Mutating a minibinder against a RinA family phage transcriptional activator

Our target was a phage transcriptional activator of the RinA family, from Lactobacillaceae.

Target sequence: MADYKDRILKAYFTGKMALAIKQRAFNVKHGHNTQDDINRGIHAQNTISRQAETQIAVIDGDPYINATREAMEYISEWLEVFDELDQQIIKLRYTGHSWVNIEQRLLISKSAGQRRLNESKTWLVLDNSYLLGIRS

Starting binder sequence: SEAEGMTIEEMLERLEELAKEVKKLMKEVKATKDEEDKAEVREELLSAAKKHTNLTQEIIKLGNYEEVEELADKKARAIFKSN

Predicted starting complex, target first:
């Protein structure tokens, strides 16, 4: 069974969560953009200001964006619970470093590093279904 | 299993309860200086976290993605409004 915590942490530390929020916000903005409103507001400065206010309200109400922001904040708080060694293991593991590289950088065995990472992952609990990996 | 007889909405509500408990216990572990007391809090933390993980895996096994996404949307909107 795929480890949903690995997927979520990899997305967080590689910047894919932040990118997903930006992508979603862009899609929400353009999903509410109408050509008639753009044509009516030929004076771009006024049109941009009103569109920005409308787009901010839509983004603030978007459940995907809000859930993802909450998850990012939680992951940041979760990371701070651990000592420096554990934080380094987590950051290196989820930014694509091999266990060989991690062992050499941190002067730990693979088994010790895996044990520390598995315990850290046990403490990570997310109730955001978008990030639980229910769909790929 | 703990999920027996539960709807997906009930499972998600249970997950929320467990997540709040885990977050509370994580703060207690960080704040606790005595190693014996910390070990007791860690045991409670691991028990709650394991329950959360097992229940999450049960939801994934159901494969009812549309209902789960709809309920997650509802929950995320409720959190936004309460803040």
């Amino acid at each position: 069974m795929a480890d949903y915590k690995d997927r979520i942490l990899k997305a967080y530390f590689t910047g894919k969560m932040a990118l997903a929020i930006k992508q979603r916000a862009f899609n929400v903005k353009h999903g509410h953009n109408t050509q008639d409103d753009i044509n009516r507001g030929i004076h771009a400065q006024n049109t941009i200001s009103r569109q920005a206010e409308t787009q901010i309200a839509v983004i603030d109400g978007d459940p995907y964006i809000n859930a993802t922001r909450e998850a990012m904040e939680y992951i940041s708080e979760w990371l701070e619970v651990f000592d420096e060694l554990d934080q380094q293991i987590i950051k290196l593991r989820y930014t694509g470093h091999s266990w060989v590289n991690i062992e050499q950088r941190l002067l730990i065995s693979k088994s010790a590093g895996q044990r520390r990472l598995n315990e850290s992952k046990t403490w990570l609990v997310l109730d955001n279904s978008y990030l639980l990996g229910i769909r790929s | 299993s703990e999920a027996e007889g539960m709807t997906i909405e009930e499972m998600l509500e249970r997950l929320e309860e467990l997540a709040k408990e885990v977050k509370k216990l994580m703060k207690e572990v960080k704040a606790t200086k005595d190693e014996e007391d910390k070990a007791e809090v860690r045991e409670e933390l691991l028990s709650a976290a394991k329950k959360h993980t097992n229940l999450t895996q049960e939801i994934i096994k159901l494969g009812n993605y549309e209902e789960v996404e709809e309920l997650a949307d509802k929950k995320a909107r409720a959190i936004f409004k309460s803040n």

All the structures and binding effects here were computed, and none was measured.

The first design changed the binder from K to R at position 27 and A to P at position 49. K27, in helix 1, had no stable partner, while A49, in helix 2, rested on the target's T122. The prediction marked the pair as strongly affinity-enhancing, and this design became the incumbent, our best so far. R27 still had no partner, but P49 reached both T122 and W123 of the target. The binder shifted, bringing its V22 and L25 against target W123 and its V29 against target V81. That added nonpolar packing may explain the gain, though we could not credit either mutation alone.

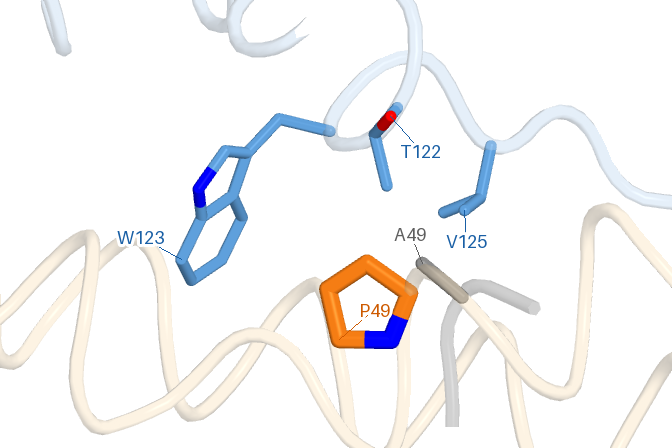
A to P at position 49 beside target T122, W123 and V125, with the old side chain gray, the new one orange and target residues blue. Here and below, any dashes link polar atoms that lie close in one sampled model; the text follows the consensus of the predictions, so the two can differ.

Next came L to G at position 45 and S to I at position 82. L45 had leaned on the target's W123, and S82, in helix 3, had no lasting contact. Set against the incumbent, this variant's predicted binding was far inferior. It could not be placed reliably on the target, so there were no contacts to explain why.

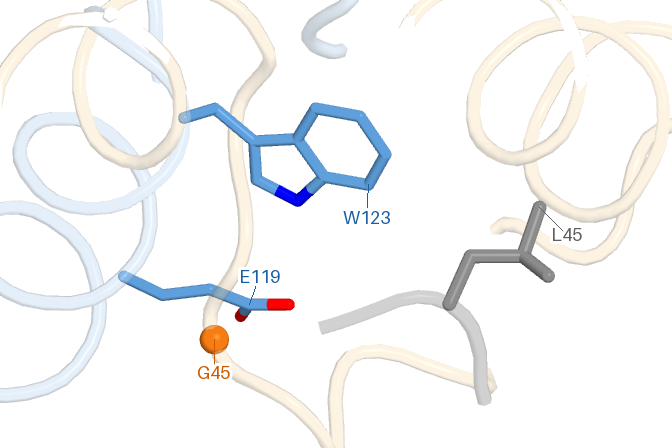
L to G at position 45, overlaid on the earlier pose, near target E119 and W123.

Back in helix 1, we had K to R at position 23, which touched target Y74, and K to A at position 24, which touched nothing consistently. If these mutations were made, the prediction said, binding would probably be compromised. R23 kept Y74, but binder M26 lost it, and binder R42 traded a hydrogen bond to the backbone of target V81 for a salt bridge with target E119. Those exchanges offered no clear cause.

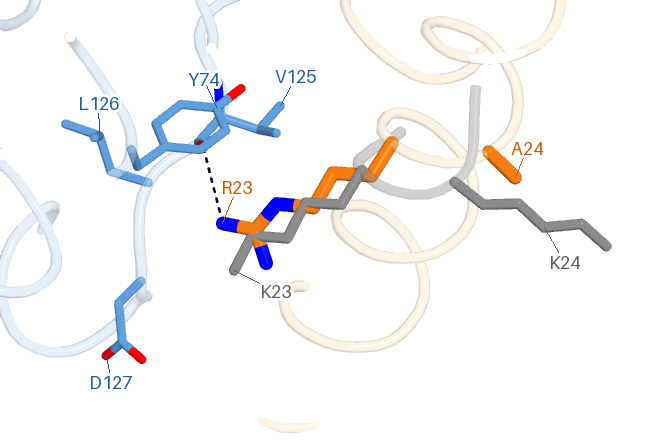
K to R at position 23 and K to A at position 24, near target Y74 and V125.

The fourth design combined L to G at position 45 with P to A at position 49. Both old residues lay against target W123, and the proline also met T122. Put simply, the pair made the binder stick more tightly in the prediction, and this became the incumbent, with R27 carried along. G45 only grazed W123, and A49 kept T122. In helix 1, some contacts went, but A19 and K23 gained target V125, and M26 gained target F82. Perhaps less bulk near W123 let that helix settle differently, while alanine suited helix 2 better than proline. Since G45 had also appeared in a much poorer design, its accompanying mutation evidently mattered.

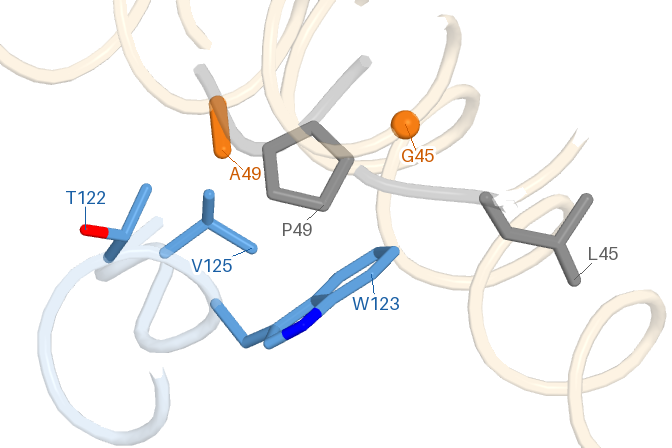
P to A at position 49 and L to G at position 45, near target T122, W123 and V125.

Then came G to A at position 45, at the edge of target W123, and V to M at position 68, which sat on target S129. What these produced was much weaker predicted binding. M68 added target L132, but A45 found no steady partner, and binder V22, M26 and L46 lost target W123, F82 and E119, respectively. Either larger side chain may have disturbed the fit.

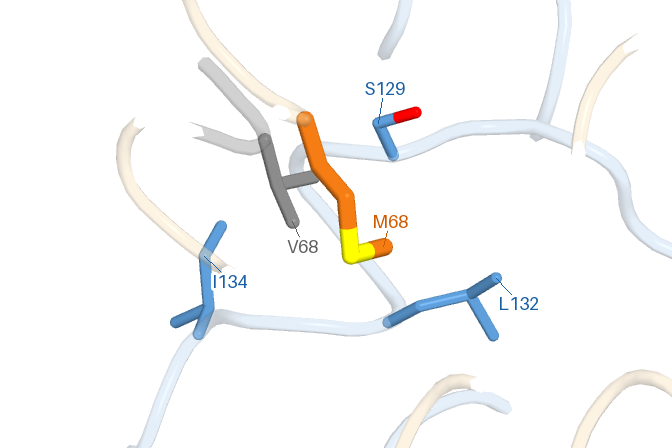
V to M at position 68, near target S129, L132 and I134.

The sixth design had L to K at position 25 and T to Q at position 53. L25 had brushed target W123, and T53 had hydrogen-bonded to target K5. When these went into the binder, predicted affinity fell sharply. K25 lay against W123, Q53 bonded to target T122 instead, and helix 1 lost contacts with target V125 and F82 as the binder moved. The longer glutamine may have favored a poorer position, and lysine's charge may have been costly in a nonpolar patch.

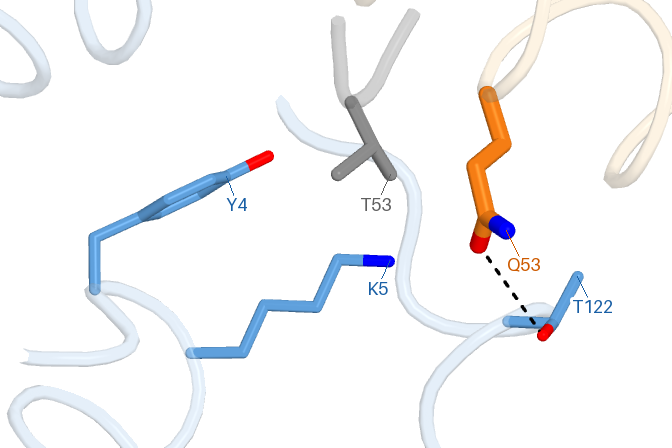
T to Q at position 53, near target Y4, K5 and T122.

Another design carried L to F at position 12 and K to T at position 23. L12 had no regular partner, whereas K23 spanned the target's Y74 and V125. The computed verdict was strongly affinity-reducing. F12 stayed unengaged, T23 scarcely reached Y74, and the repositioned binder lost the salt bridge from its R42 to target E119. Threonine was probably too short to replace lysine's hydrocarbon stem.

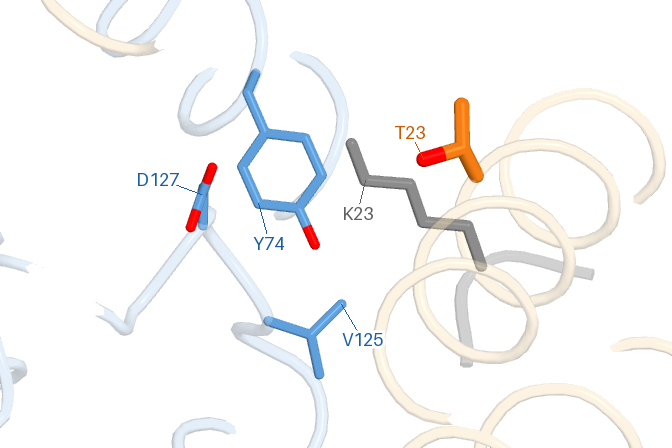
K to T at position 23, near target Y74, V125 and D127.

K to R at position 23 then returned, alongside R to F at position 42. These replaced the lysine on target Y74 and V125 and the arginine paired with target E119. Compared with the incumbent, modelled binding was greatly inferior. The binder moved, with R23 retaining only Y74. F42 lay against target E119 and W123, but an uncharged ring cannot form a salt bridge, which plausibly contributed to the loss.

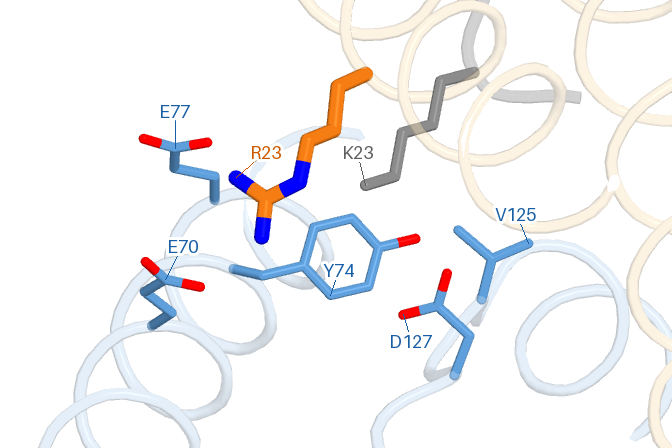
K to R at position 23, near target Y74, E77 and V125.

In helix 2 we next had H to I at position 52 and Q to W at position 57. H52 had rested on the target's loop residues V125 and L126, and Q57 had skimmed target Y4. Were these mutations made, binding would be expected to suffer badly. No dependable bound arrangement emerged, so losing the histidine's fit and crowding by tryptophan remained guesses.

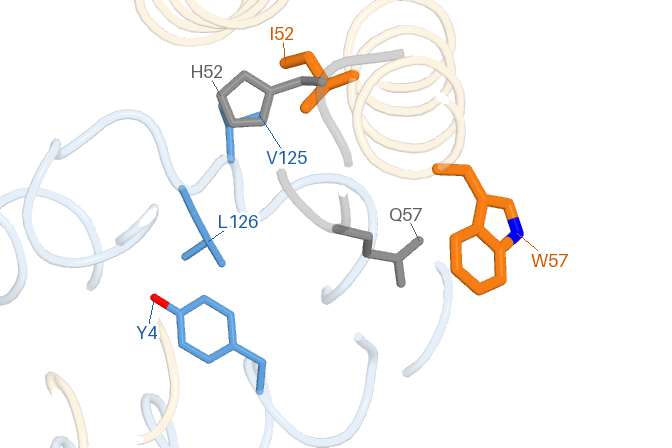
H to I at position 52 and Q to W at position 57, near target Y4, V125 and L126.

The tenth design made M to T at position 26 and E to Y at position 69. M26 had nestled among target V81, F82 and W123, and E69 had formed a salt bridge with target R135. In short, the binder was predicted to stick far less tightly. In a shifted pose, T26 touched target E77 and V81 and hydrogen-bonded to W123, but missed F82. Y69 held R135 by a hydrogen bond. Those bonds were apparently poor substitutes for nonpolar packing and a charge pair.

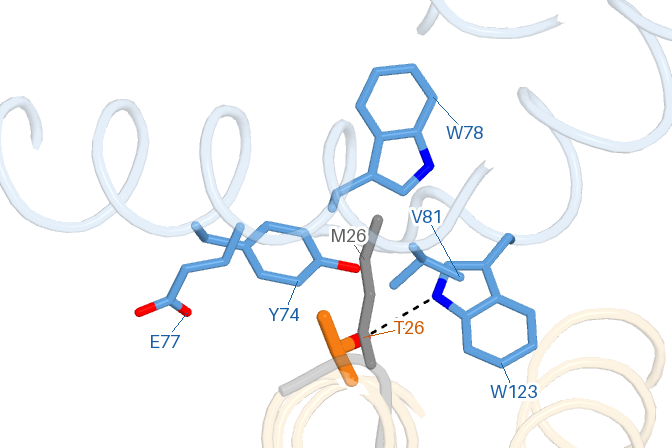
M to T at position 26, with the old binder overlaid on the new pose, near target E77, V81 and W123.

We then had A to I at position 49, on target T122, and F to R at position 80, on target G61. What they yielded was far weaker computed binding. I49 extended to target W123 and V125, and R80 lay on target D60, while helix 1 lost contacts with target V125 and F82. Isoleucine may have taken space that helix 1 needed, although losing the aromatic ring could also have mattered.

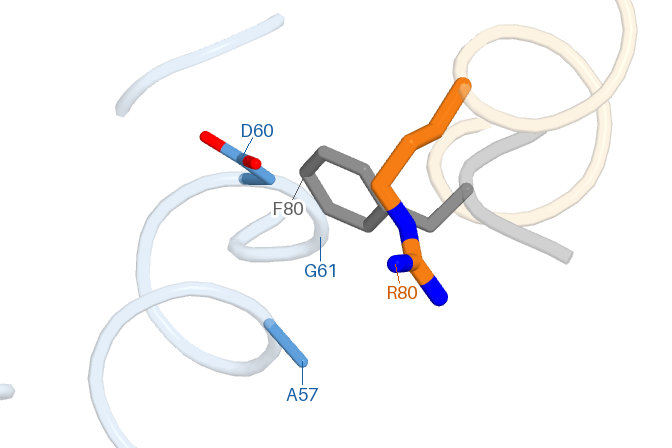
F to R at position 80, with the old binder overlaid on the new pose, near target A57, D60 and G61.

The twelfth design brought K to I at position 30 and H to W at position 52. K30 had touched target V81, and H52 target V125 and L126. With these in the binder, predicted affinity fell. I30 added target E77 and E80, but W52 kept only V125. The binder also moved its E16 close to target D127, so repulsion between negative charges may have compounded the lost loop contact.

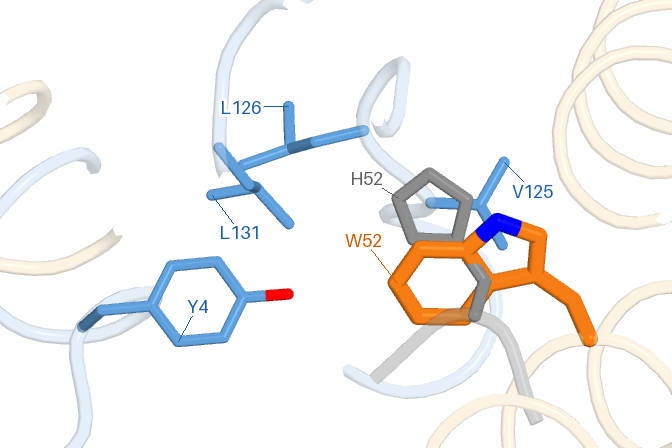
H to W at position 52, near target Y4, V125 and L126.

Next were I to V at position 60 and Y to E at position 65, where the old residues met target Y4 and I134, respectively. This pair was classed as strongly affinity-reducing in the prediction. V60 merely brushed I134, E65 had no stable contact, and the binder shifted. The larger side chains had probably helped to seat this end of the interface.

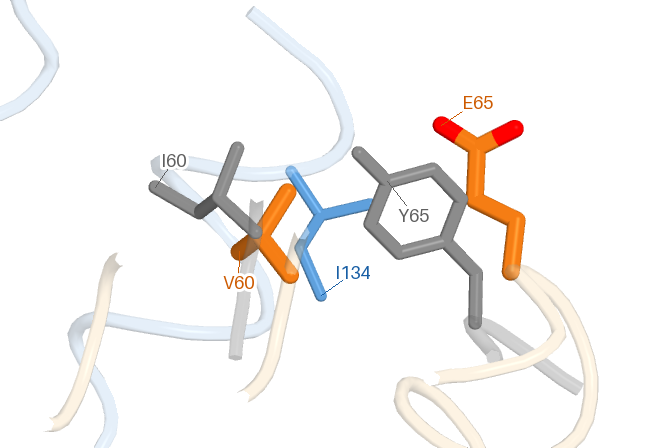
I to V at position 60 and Y to E at position 65, with the old binder overlaid on the new pose, near target I134.

After that came V to L at position 22, which touched target W123 and V125, and A to G at position 49, which touched target T122. Beside the incumbent, the variant's predicted binding proved inferior. L22 kept both partners, G49 hardly reached T122, and helix 1 exchanged several contacts as the pose changed. Leucine's extra bulk or the missing alanine methyl could have unsettled the fit.

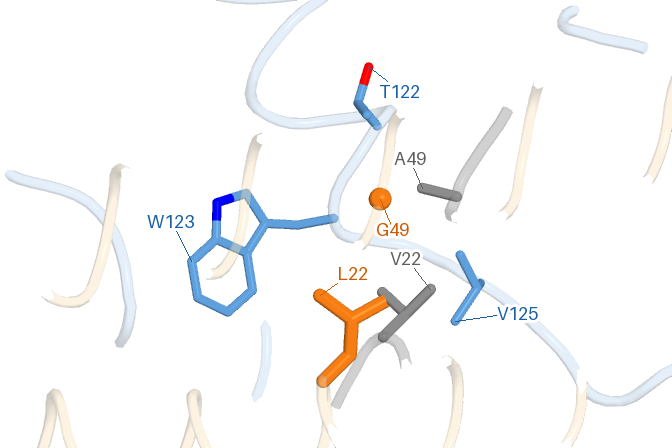
V to L at position 22 and A to G at position 49, near target T122, W123 and V125.

The fifteenth design made V to I at position 22 and M to L at position 26. Between them, the old residues covered target V81, F82, W123 and V125. If both were replaced, binding would probably be severely compromised, according to the computation. I22 kept valine's partners, but L26 met target Y74 in place of F82. As the binder moved, its H52 lost target L126 and its T53 lost target K5. Both replacements were nonpolar, which suggested that shape mattered too.

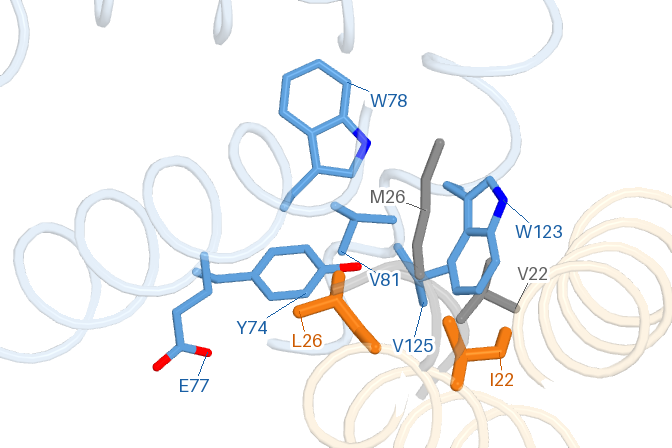
M to L at position 26 and V to I at position 22, with the old binder overlaid on the new pose, near target Y74, V81, W123 and V125.

Then we had I to M at position 60, against target Y4, and D to M at position 73, which hydrogen-bonded to target Y130. Simply put, the binder was predicted to stick about as before, and the incumbent stayed. M60 kept Y4, while M73 settled on target P63 and Y64. The new packing may have offset the lost hydrogen bond.

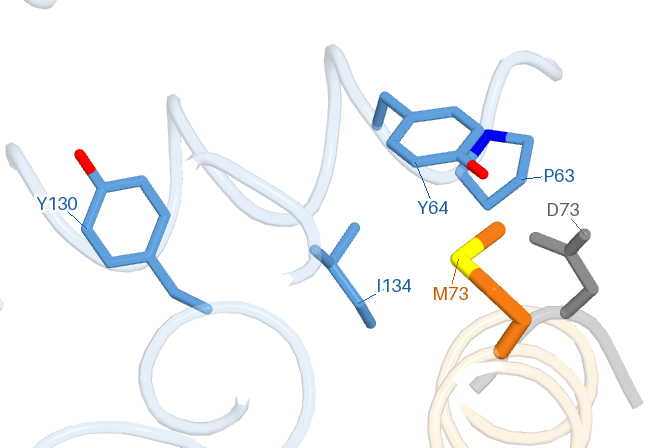
D to M at position 73, near target P63, Y64 and Y130.

The seventeenth design had V to E at position 22 and K to A at position 23. Both old residues touched target V125, with V22 also on target W123 and K23 on target Y74. When these mutations went in, predicted affinity dropped steeply. The binder had no reliable placement, but burying a charge and removing lysine's long stem were both plausible costs.

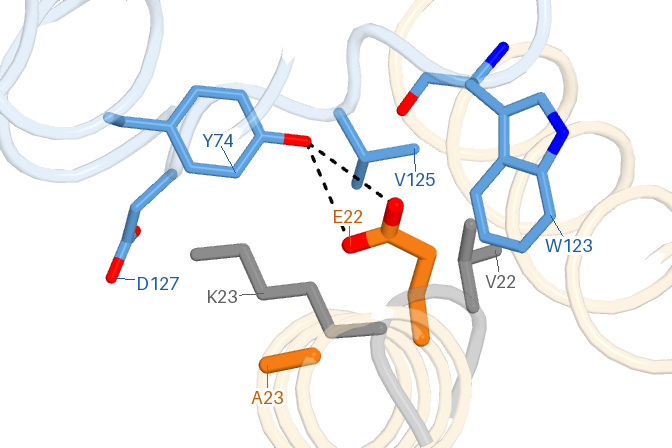
V to E at position 22 and K to A at position 23, near target Y74, W123 and V125.

The best overall was therefore the fourth design, with a confidently modelled interface and far better predicted binding than the start. It retained K to R at position 27 and L to G at position 45, neither of which was tested alone. As neither new residue made substantial target contact, any benefit was probably indirect.

Final binder sequence: SEAEGMTIEEMLERLEELAKEVKKLMREVKATKDEEDKAEVREEGLSAAKKHTNLTQEIIKLGNYEEVEELADKKARAIFKSN

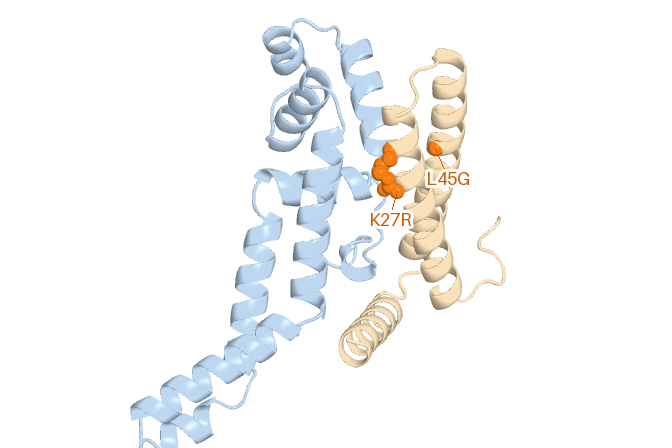
The whole final complex, with the target pale blue, the binder pale orange and side chains differing from the start as orange spheres.

So what did this target want? With the caution that mutations came in pairs, the predictions favored closely fitted nonpolar packing on target V81, F82, W123 and V125, supplied by binder A19, V22, M26 and the stem of K23. They favored small residues at binder positions 45 and 49, histidine at 52 against the target's loop, and substantial side chains at 60 and 65. Around that packing, they favored salt bridges from binder R42 and E69 to target E119 and R135, and a hydrogen bond from binder T53 to target K5. Methionines at binder positions 60 and 73 were tolerated together. The predictions disfavored designs that put new charge into the nonpolar patch, removed those polar partners, or reshaped binder positions 22, 23 and 26, even conservatively.